# Mutating a nanobody against a CBM2 domain-containing protein

The target is a CBM2 domain-containing protein from Micromonosporaceae.

Target sequence: MGAWSVDTPDVRGTYRVVQSFRDGFIGEILIKNTAGSDRAWTVRLDFPAGVGELRNQWLEGQPQPVFTQVDGEFVWRSTVDVRPGSTVSLRFQFGRVNAAPVPSVCTVNDAPCAFP

Starting nanobody, numbered sequentially: QVQLQESGGGLVQAGGSLRLSCAASGRYVSHLGMGWFRQAPGKEREFVAAVNWNGRRTYNADSVKGRFTISRDNAKNTVSLQMNSLKPEDTAVYYCAASSLLRGPDDPPKYWGQGTQVTVSS

The predicted pose of the binder on its target:
């Protein structure tokens, strides 16, 4: 902990749009564990009005997370911890979009996502 | 891609108050942590206050605790610094700063404003 800090995460998400379609998009939160030990993770994701419905979601090549939706917010919880230095890719496909696919909420373990 | 513009600086008597504002623009600015730093002539830039992306967590430097309050309004993409009980030692150029994470001096903020002068007369 430095002289000043409001964020001390050892698990960090990076959000990007993987592919855009006329009627939707596929997004990704790349989740990296920078700690020295295994970590569980929770992703919270939400969008402004105008982003369409969630059509699909999955964790690439990994045991699937537990998915829930709380007050419209999309929430994923890991079922298998991420090993030190490892990364997992959470993907989701949304339908029709009337707004840019920029999240209103994007966090992993309460730390904000990065945007490349 | 992220631009920060401070406003609200000026001349004020000791014991007085000022409110600084920082307008942020850019595609993902509502997800950034934001803060205020200051630099007096001949001194290194020092941390003043920070607030996380959603406004729920703040941190103030010991030298301003109880006197300065940082807050943010994501609907307007602004961060504010309410400065009360000002002292001559608070005289400095105040900079708005933003970064994905606000973690400390070994990880300085990525984005900086141009600064606004605050002068506290005795």
């Amino acid at each position: 902990m430095g002289a000043w800090s409001v964020d001390t995460p050892d698990v960090r998400g990076t959000y990007r749009v993987v592919q855009s379609f006329r009627d939707g998009f596929i997004g990704e939160i790349l989740i990296k564990n920078t700690a020295g030990s295994d970590r569980a993770w929770t992703v919270r994701l939400d969008f402004p009005a105008g982003v369409g419905e969630l059509r699909n979601q999955w964790l690439e090549g990994q045991p699937q997370p537990v998915f829930t939706q709380v007050d419209g917010e999309f929430v994923w919880r890991s079922t298998v911890d991420v090993r030190p230095g490892s990364t997992v890719s959470l993907r989701f496909q949304f339908g029709r979009v009337n707004a840019a696919p920029v999240p209103s909420v994007c966090t992993v373990n309460d730390a904000p996502c990065a945007f490349p | 891609q992220v631009q920060l513009q401070e406003s609200g600086g000026g001349l004020v008597q000791a014991g007085g108050s000022l409110r600084l504002s920082c307008a942020a623009s850019g595609r993902y600015v509502s997800h950034l942590g934001m803060g205020w730093f200051r630099q007096a002539p001949g001194k290194e830039r020092e941390f003043v206050a920070a607030v996380n992306w959603n406004g729920r967590r703040t941190y103030n430097a010991d030298s301003v605790k109880g006197r300065f309050t940082i807050s943010r309004d994501n609907a307007k993409n602004t961060v504010s610094l309410q400065m009360n009980s000002l002292k001559p030692e608070d005289t400095a150029v105040y900079y708005c700063a933003a970064s994905s994470l606000l973690r400390g001096p070994d990880d300085p903020p990525k984005y900086w404003g141009q600064g606004t002068q605050v002068t506290v007369s005795s």

Every structure here, and every rise, fall or tie in affinity, is computed rather than measured.

## Round 1

What does R27W+S100M do? In CDR1, Arg27 rests against target Val102; in CDR3, Ser100 grazes target Asp7, Arg12, Pro112 and Ala114.

Result: Predicted affinity decreases sharply, and no reliable pose emerges. Either larger side chain may crowd the interface. The starting design remains the current lead.

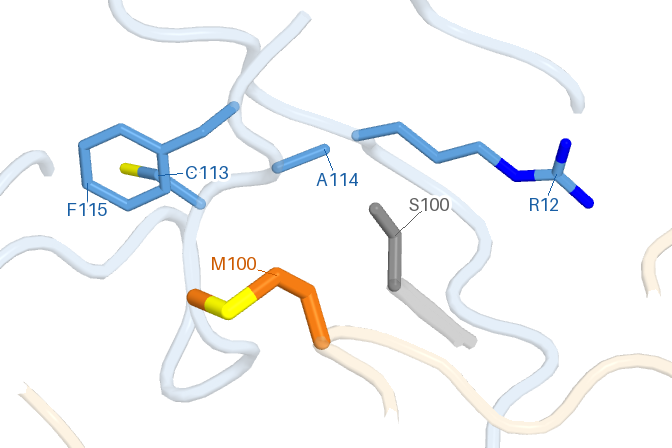
S100M is shown near target Arg12 and Ala114, with the old side chain gray, the new one orange and target residues blue. Only one of the repeated predictions is pictured each time, with dashes for its possible hydrogen bonds; the description keeps to bonds found in a majority of the models.

## Round 2

How does Y28F+L101F+R103F fare? Tyr28 touches target Val102 and Phe115. Leu101 meets target Asp7, Pro9, Arg12 and Pro112, while Arg103 skims the target around Trp4.

Result: Predicted affinity increases greatly, making this the current lead. Phe28 keeps the same partners, Phe101 trades target Asp7 for Thr8, and Phe103 forms a backbone hydrogen bond to target Trp4. The pose shifts: binder Asp106 gains a hydrogen bond to target Thr8, while binder Leu102 and Gly104 lose backbone bonds to target Val6 and Trp4. A ring may suit the flat faces of the target's prolines, but no mutation can be credited alone.

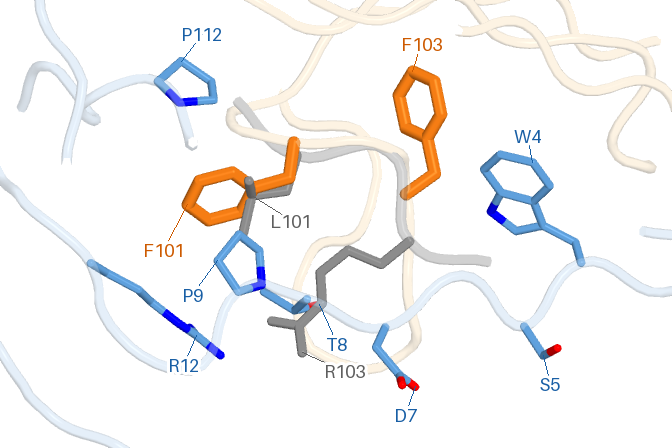
L101F and R103F appear with target Trp4, Thr8, Pro9, Arg12 and Pro112.

## Round 3

What follows from H31N+Y59N? His31 hydrogen-bonds to the backbone of target Pro103 and also contacts target Ser104, Val105 and Phe115. In CDR2, Tyr59 lies against target Trp4 and Val6.

Result: A large decrease in predicted affinity, with no dependable pose. Small, polar asparagines probably cover these largely nonpolar patches poorly.

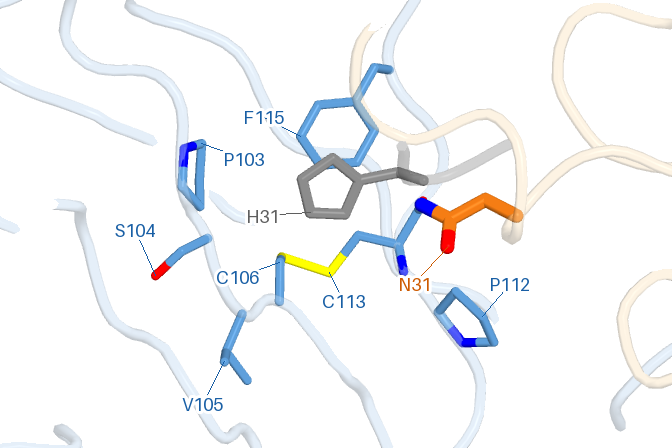
H31N is shown with target Pro103, Val105 and Phe115.

## Round 4

What about H31L+F101Y? His31 bonds to target Pro103, and Phe101 contacts target Thr8, Pro9, Arg12 and Pro112.

Result: Predicted affinity is about unchanged, so the current lead stays. Leu31 retains only target Pro103 and Phe115, without the hydrogen bond, and Tyr101 loses target Arg12. New contacts may compensate: binder Phe28 reaches target Tyr15 and Pro103, and binder Ser100 settles against target Ala114.

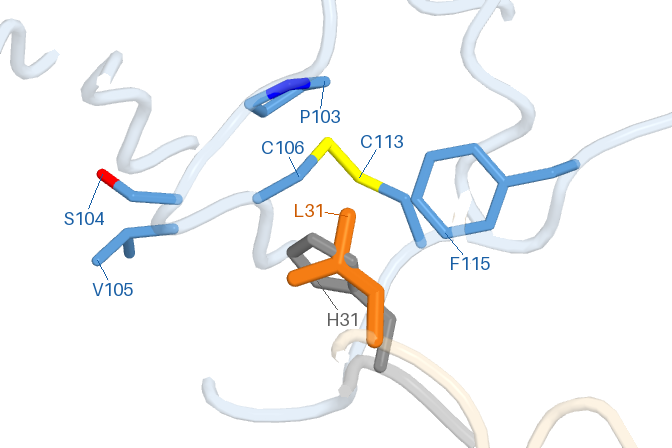
H31L appears beside target Pro103, Val105 and Phe115.

## Round 5

Where does F28Y+F103R+P108E lead? Phe28 touches target Val102 and Phe115, Phe103 has its backbone bond to target Trp4, and Pro108 makes no lasting contact.

Result: Predicted affinity decreases steeply, leaving the pose uncertain. Arg103 may undo the CDR3 arrangement from round 2, or losing the rigid proline may loosen that loop.

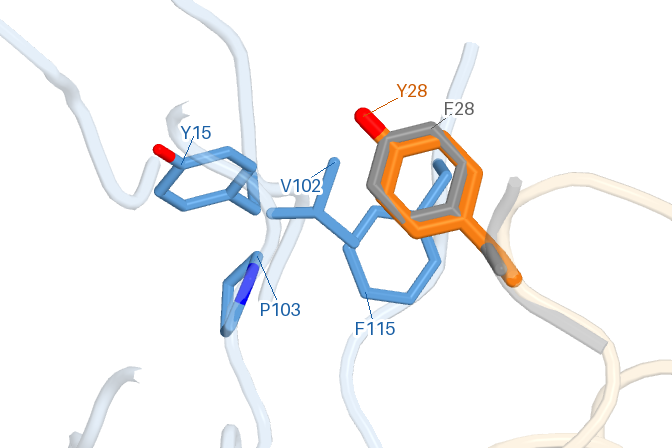
F28Y is drawn with target Tyr15, Val102 and Phe115.

## Round 6

What happens with F28W+Y59H+F101P? The three binder rings contact, respectively, target Val102 and Phe115, target Trp4 and Val6, and the target patch around Pro9.

Result: The complex cannot be modelled reliably, and predicted affinity decreases heavily. Proline removes a broad contact surface and constrains the CDR3 backbone, a plausible cause among several.

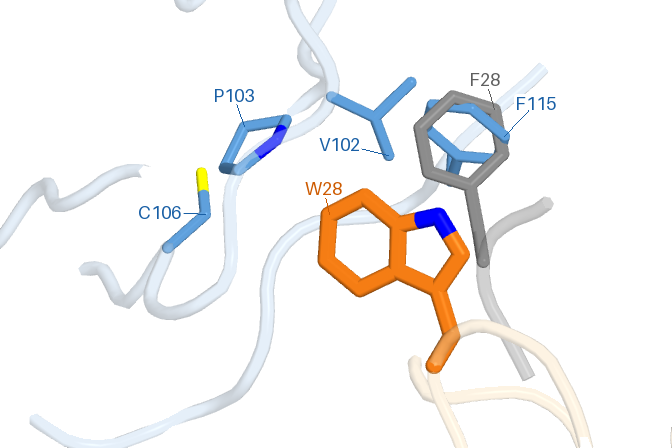
F28W is shown against target Val102, Pro103 and Phe115.

## Round 7

How does L102T+G104K compare? Leu102 sits against target Trp4 and Val6, and Gly104 brushes both, along with target Thr8.

Result: Predicted affinity decreases greatly, without a trustworthy pose. Threonine offers less hydrophobic surface, and a long, charged lysine may not fit where glycine does.

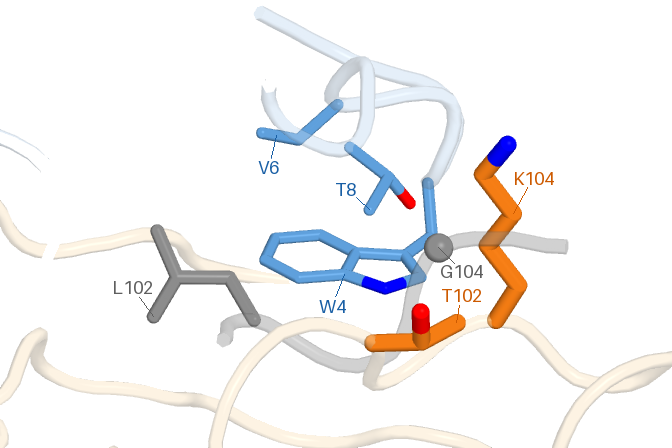
L102T and G104K are laid onto the earlier pose, near target Trp4, Val6 and Thr8.

## Round 8

What comes of F28Y+S100V? Phe28 contacts target Val102 and Phe115, while Ser100 only grazes target Pro112 and Ala114.

Result: Predicted affinity increases, and both mutations enter the current lead. Tyr28 keeps the same partners, and Val100 makes firm contact with target Ala114. A compact nonpolar side chain plausibly suits that methyl group better than serine does, though neither mutation is tested alone.

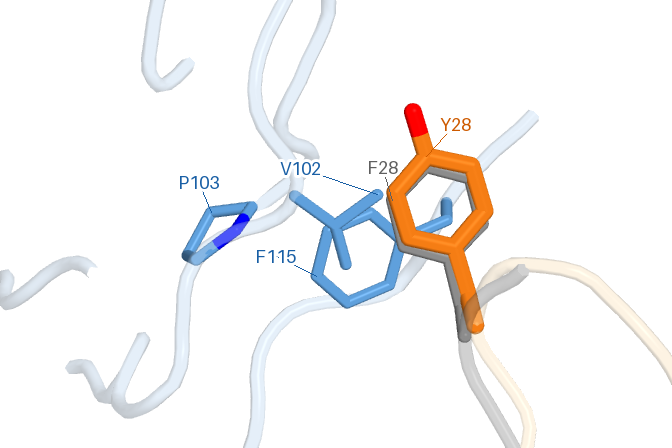
F28Y appears with target Val102, Pro103 and Phe115.

## Round 9

What is the effect of V100I+P105L? Val100 meets target Ala114, and Pro105 lightly touches target Val6 and Thr8.

Result: There is a large decrease in predicted affinity and no clear pose. Isoleucine may overfill the site, or CDR3 may need proline to hold its shape.

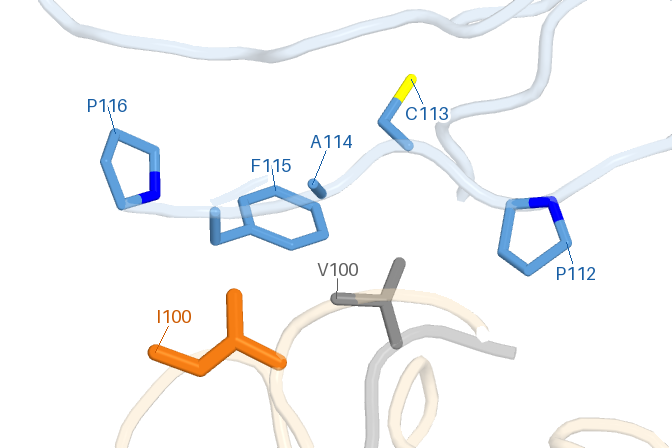
V100I is drawn near target Pro112, Ala114 and Phe115.

## Round 10

What does A50L+F103M bring? In CDR2, Ala50 just reaches target Trp4, to which Phe103 makes its backbone bond.

Result: Predicted affinity decreases sharply, and the pose is unresolved. Leucine may crowd the target's tryptophan. Methionine could make the same backbone bond, so that contact does not explain the loss.

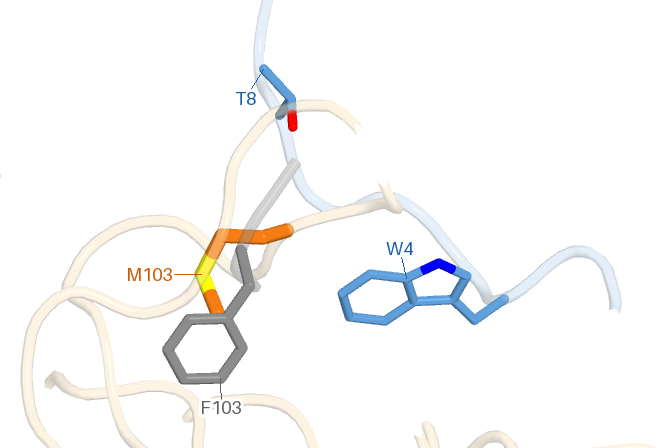
F103M is shown beside target Trp4 and Thr8.

## Round 11

How does Y28F+D107T turn out? Tyr28 rests on target Val102 and Phe115, and Asp107 skims target Thr8.

Result: No convincing pose is found, and predicted affinity decreases greatly. Phe28 was tolerated earlier, so suspicion falls on Thr107, although the aspartate's slight contact does not explain why.

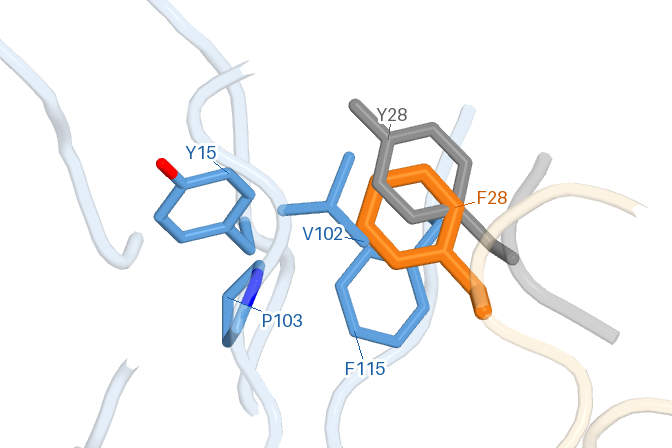
Y28F appears with target Tyr15, Val102 and Phe115.

## Round 12

What about W53Y+F101L? In CDR2, Trp53 spans target Val105, Thr107 and Pro112. Phe101 covers target Thr8, Pro9, Arg12, Ala111 and Pro112.

Result: Predicted affinity decreases steeply, with no reliable placement. Both side chains shrink around target Pro112, which may leave it poorly covered.

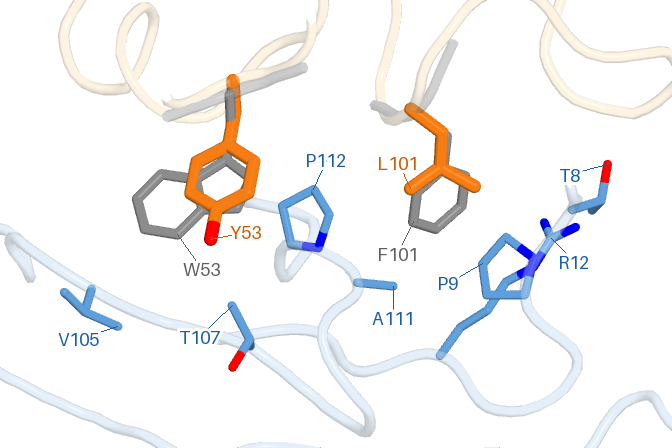
F101L and W53Y are shown with target Pro9, Arg12, Val105, Thr107 and Pro112.

## Round 13

What follows from Y28I+V100M+L102M? Tyr28 contacts target Val102 and Phe115, Val100 meets target Ala114, and Leu102 touches target Val6.

Result: Predicted affinity shows a large decrease, and the pose is in doubt. All three replacements are hydrophobic, so shape probably matters too. Met100 also featured in the loss in round 1.

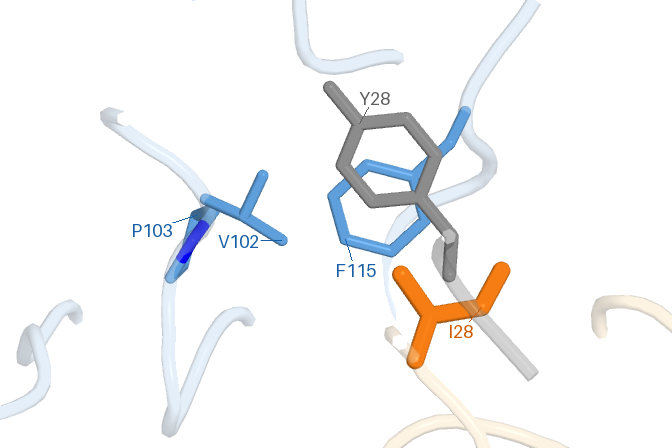
Y28I is drawn beside target Val102, Pro103 and Phe115.

## Round 14

How does Y28V+A50F fare? Tyr28 lies against target Val102 and Phe115, and Ala50 grazes target Trp4.

Result: Predicted affinity decreases heavily, with no firm pose. Valine may fall short of the ring's partners, while phenylalanine, like leucine before it, may be too bulky at position 50.

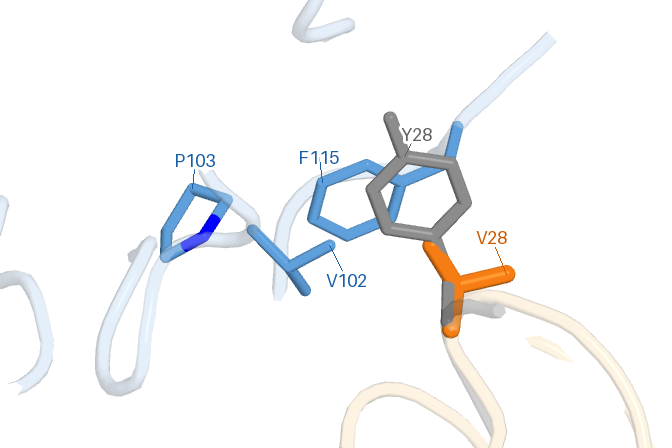
Y28V is laid onto the earlier pose, near target Val102 and Phe115.

## Round 15

What happens with Y28H+Y59F+F101L? Tyr28 touches target Val102 and Phe115, Tyr59 meets target Trp4 and Val6, and Phe101 covers the target patch around Pro9 and Pro112.

Result: The binder cannot be placed reliably, and predicted affinity decreases greatly. Leu101 worked in the starting pose but may suit the shifted one less. The more polar His28 or the lost hydroxyl at 59 could also contribute.

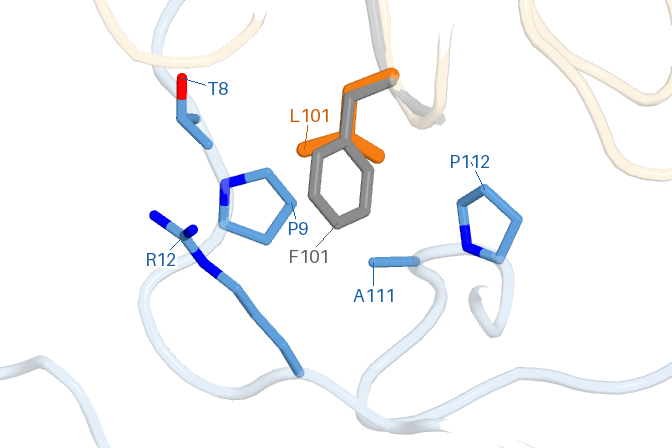
F101L is overlaid on the earlier pose, with target Pro9, Arg12 and Pro112.

## Round 16

Where does H31N+V100S+F103R lead? His31 bonds to target Pro103, Val100 contacts target Ala114, and Phe103 has a backbone bond to target Trp4.

Result: A steep decrease in predicted affinity accompanies an uncertain pose. Two mutations reverse parts of earlier gains, and Asn31 recurs from round 3. Added polarity may weaken several patches at once.

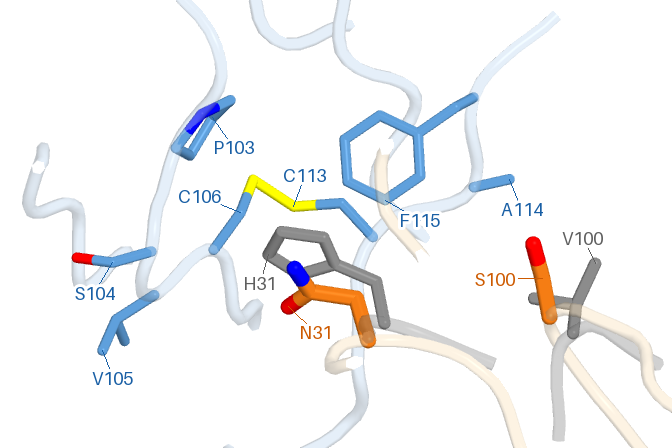
H31N and V100S appear with target Pro103, Val105, Ala114 and Phe115.

## Round 17

What does Y28R+D107Y do? Tyr28 rests against target Val102 and Phe115, while Asp107 brushes target Thr8.

Result: Predicted affinity decreases sharply, and no dependable pose forms. Arginine brings charge to a nonpolar patch, and replacing Asp107 again may disturb CDR3.

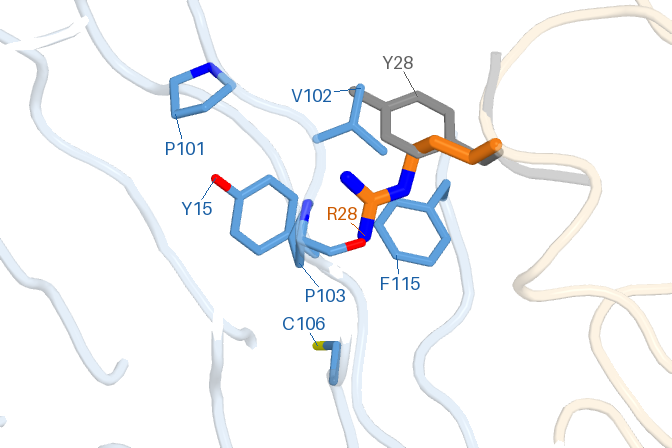
Y28R is laid onto the earlier pose, near target Tyr15, Val102 and Phe115.

## Round 18

What comes of V100G+F103Y? Val100 touches target Ala114, and Phe103 makes a backbone bond to target Trp4.

Result: Predicted affinity decreases greatly, leaving no credible pose. Glycine removes the side chain facing the target's alanine and may loosen the loop. The added hydroxyl's role cannot be separated out.

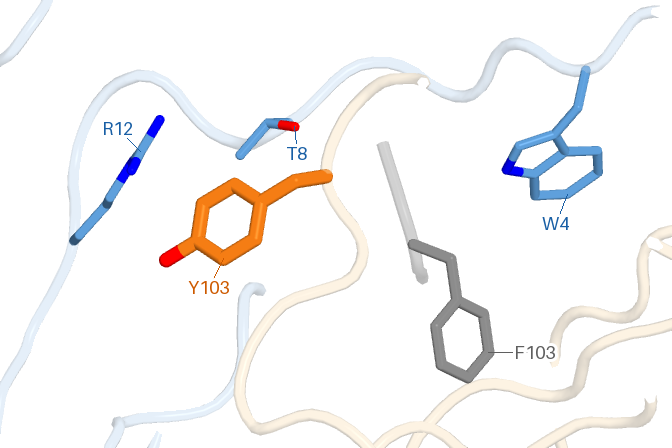
F103Y is overlaid on the earlier pose, with target Trp4, Thr8 and Arg12.

## Round 19

How does H31V+G104S+D106N compare? His31 bonds to target Pro103, and Gly104 skims target Trp4, Val6 and Thr8. Asp106 hydrogen-bonds to target Thr8 and forms a salt bridge with target Arg12.

Result: The decrease in predicted affinity is large, and the pose is unclear. Neutral asparagine cannot keep the salt bridge, though the shorter Val31 or the lost glycine may matter as much.

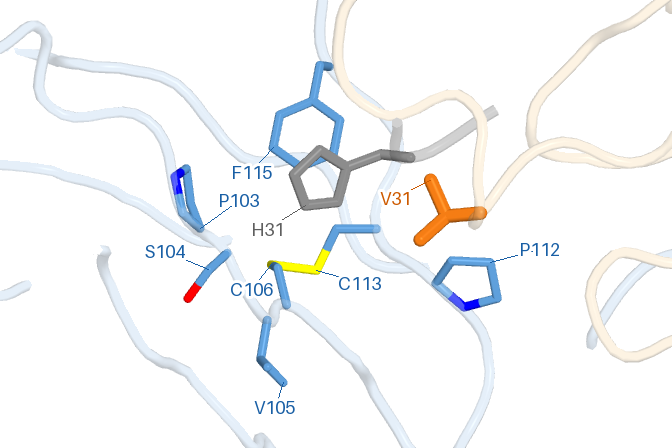
H31V is shown with target Pro103, Val105 and Phe115.

## What does this target want from a binder?

The best design comes from round 8. It differs from the start by S100V+L101F+R103F, with a much higher predicted affinity and a confidently modelled interface.

Final sequence: QVQLQESGGGLVQAGGSLRLSCAASGRYVSHLGMGWFRQAPGKEREFVAAVNWNGRRTYNADSVKGRFTISRDNAKNTVSLQMNSLKPEDTAVYYCAASVFLFGPDDPPKYWGQGTQVTVSS

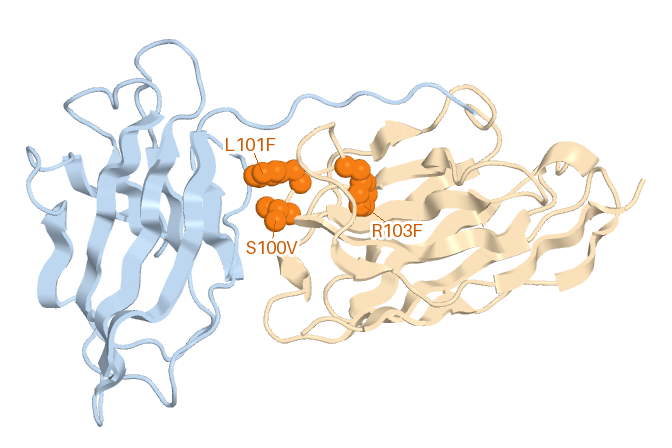
The final complex shows the target in pale blue, the binder in pale orange and the changed side chains as orange spheres.

The predictions favor broad, mostly nonpolar coverage, with the caution that every round combines mutations. In CDR1, they favor tyrosine or phenylalanine at 28 against target Val102 and Phe115, and His31 at target Pro103, where leucine also appears tolerable. Binder Trp53 covers target Val105, Thr107 and Pro112, while binder Phe47, Tyr59 and Leu102 share the target's Trp4 and Val6.

In CDR3, they favor compact Val100 against target Ala114, an aromatic ring at 101 across target Pro9 and Pro112, Phe103 beside target Trp4, and acidic Asp106 facing target Thr8 and Arg12.

The predictions argue against bulk at binder position 50, anything larger than valine at 100, and small polar residues on the hydrophobic patches. Replacing binder Gly104, Pro105, Asp107 or Pro108 also looks risky: they touch the target little or not at all, but may maintain the shape of CDR3.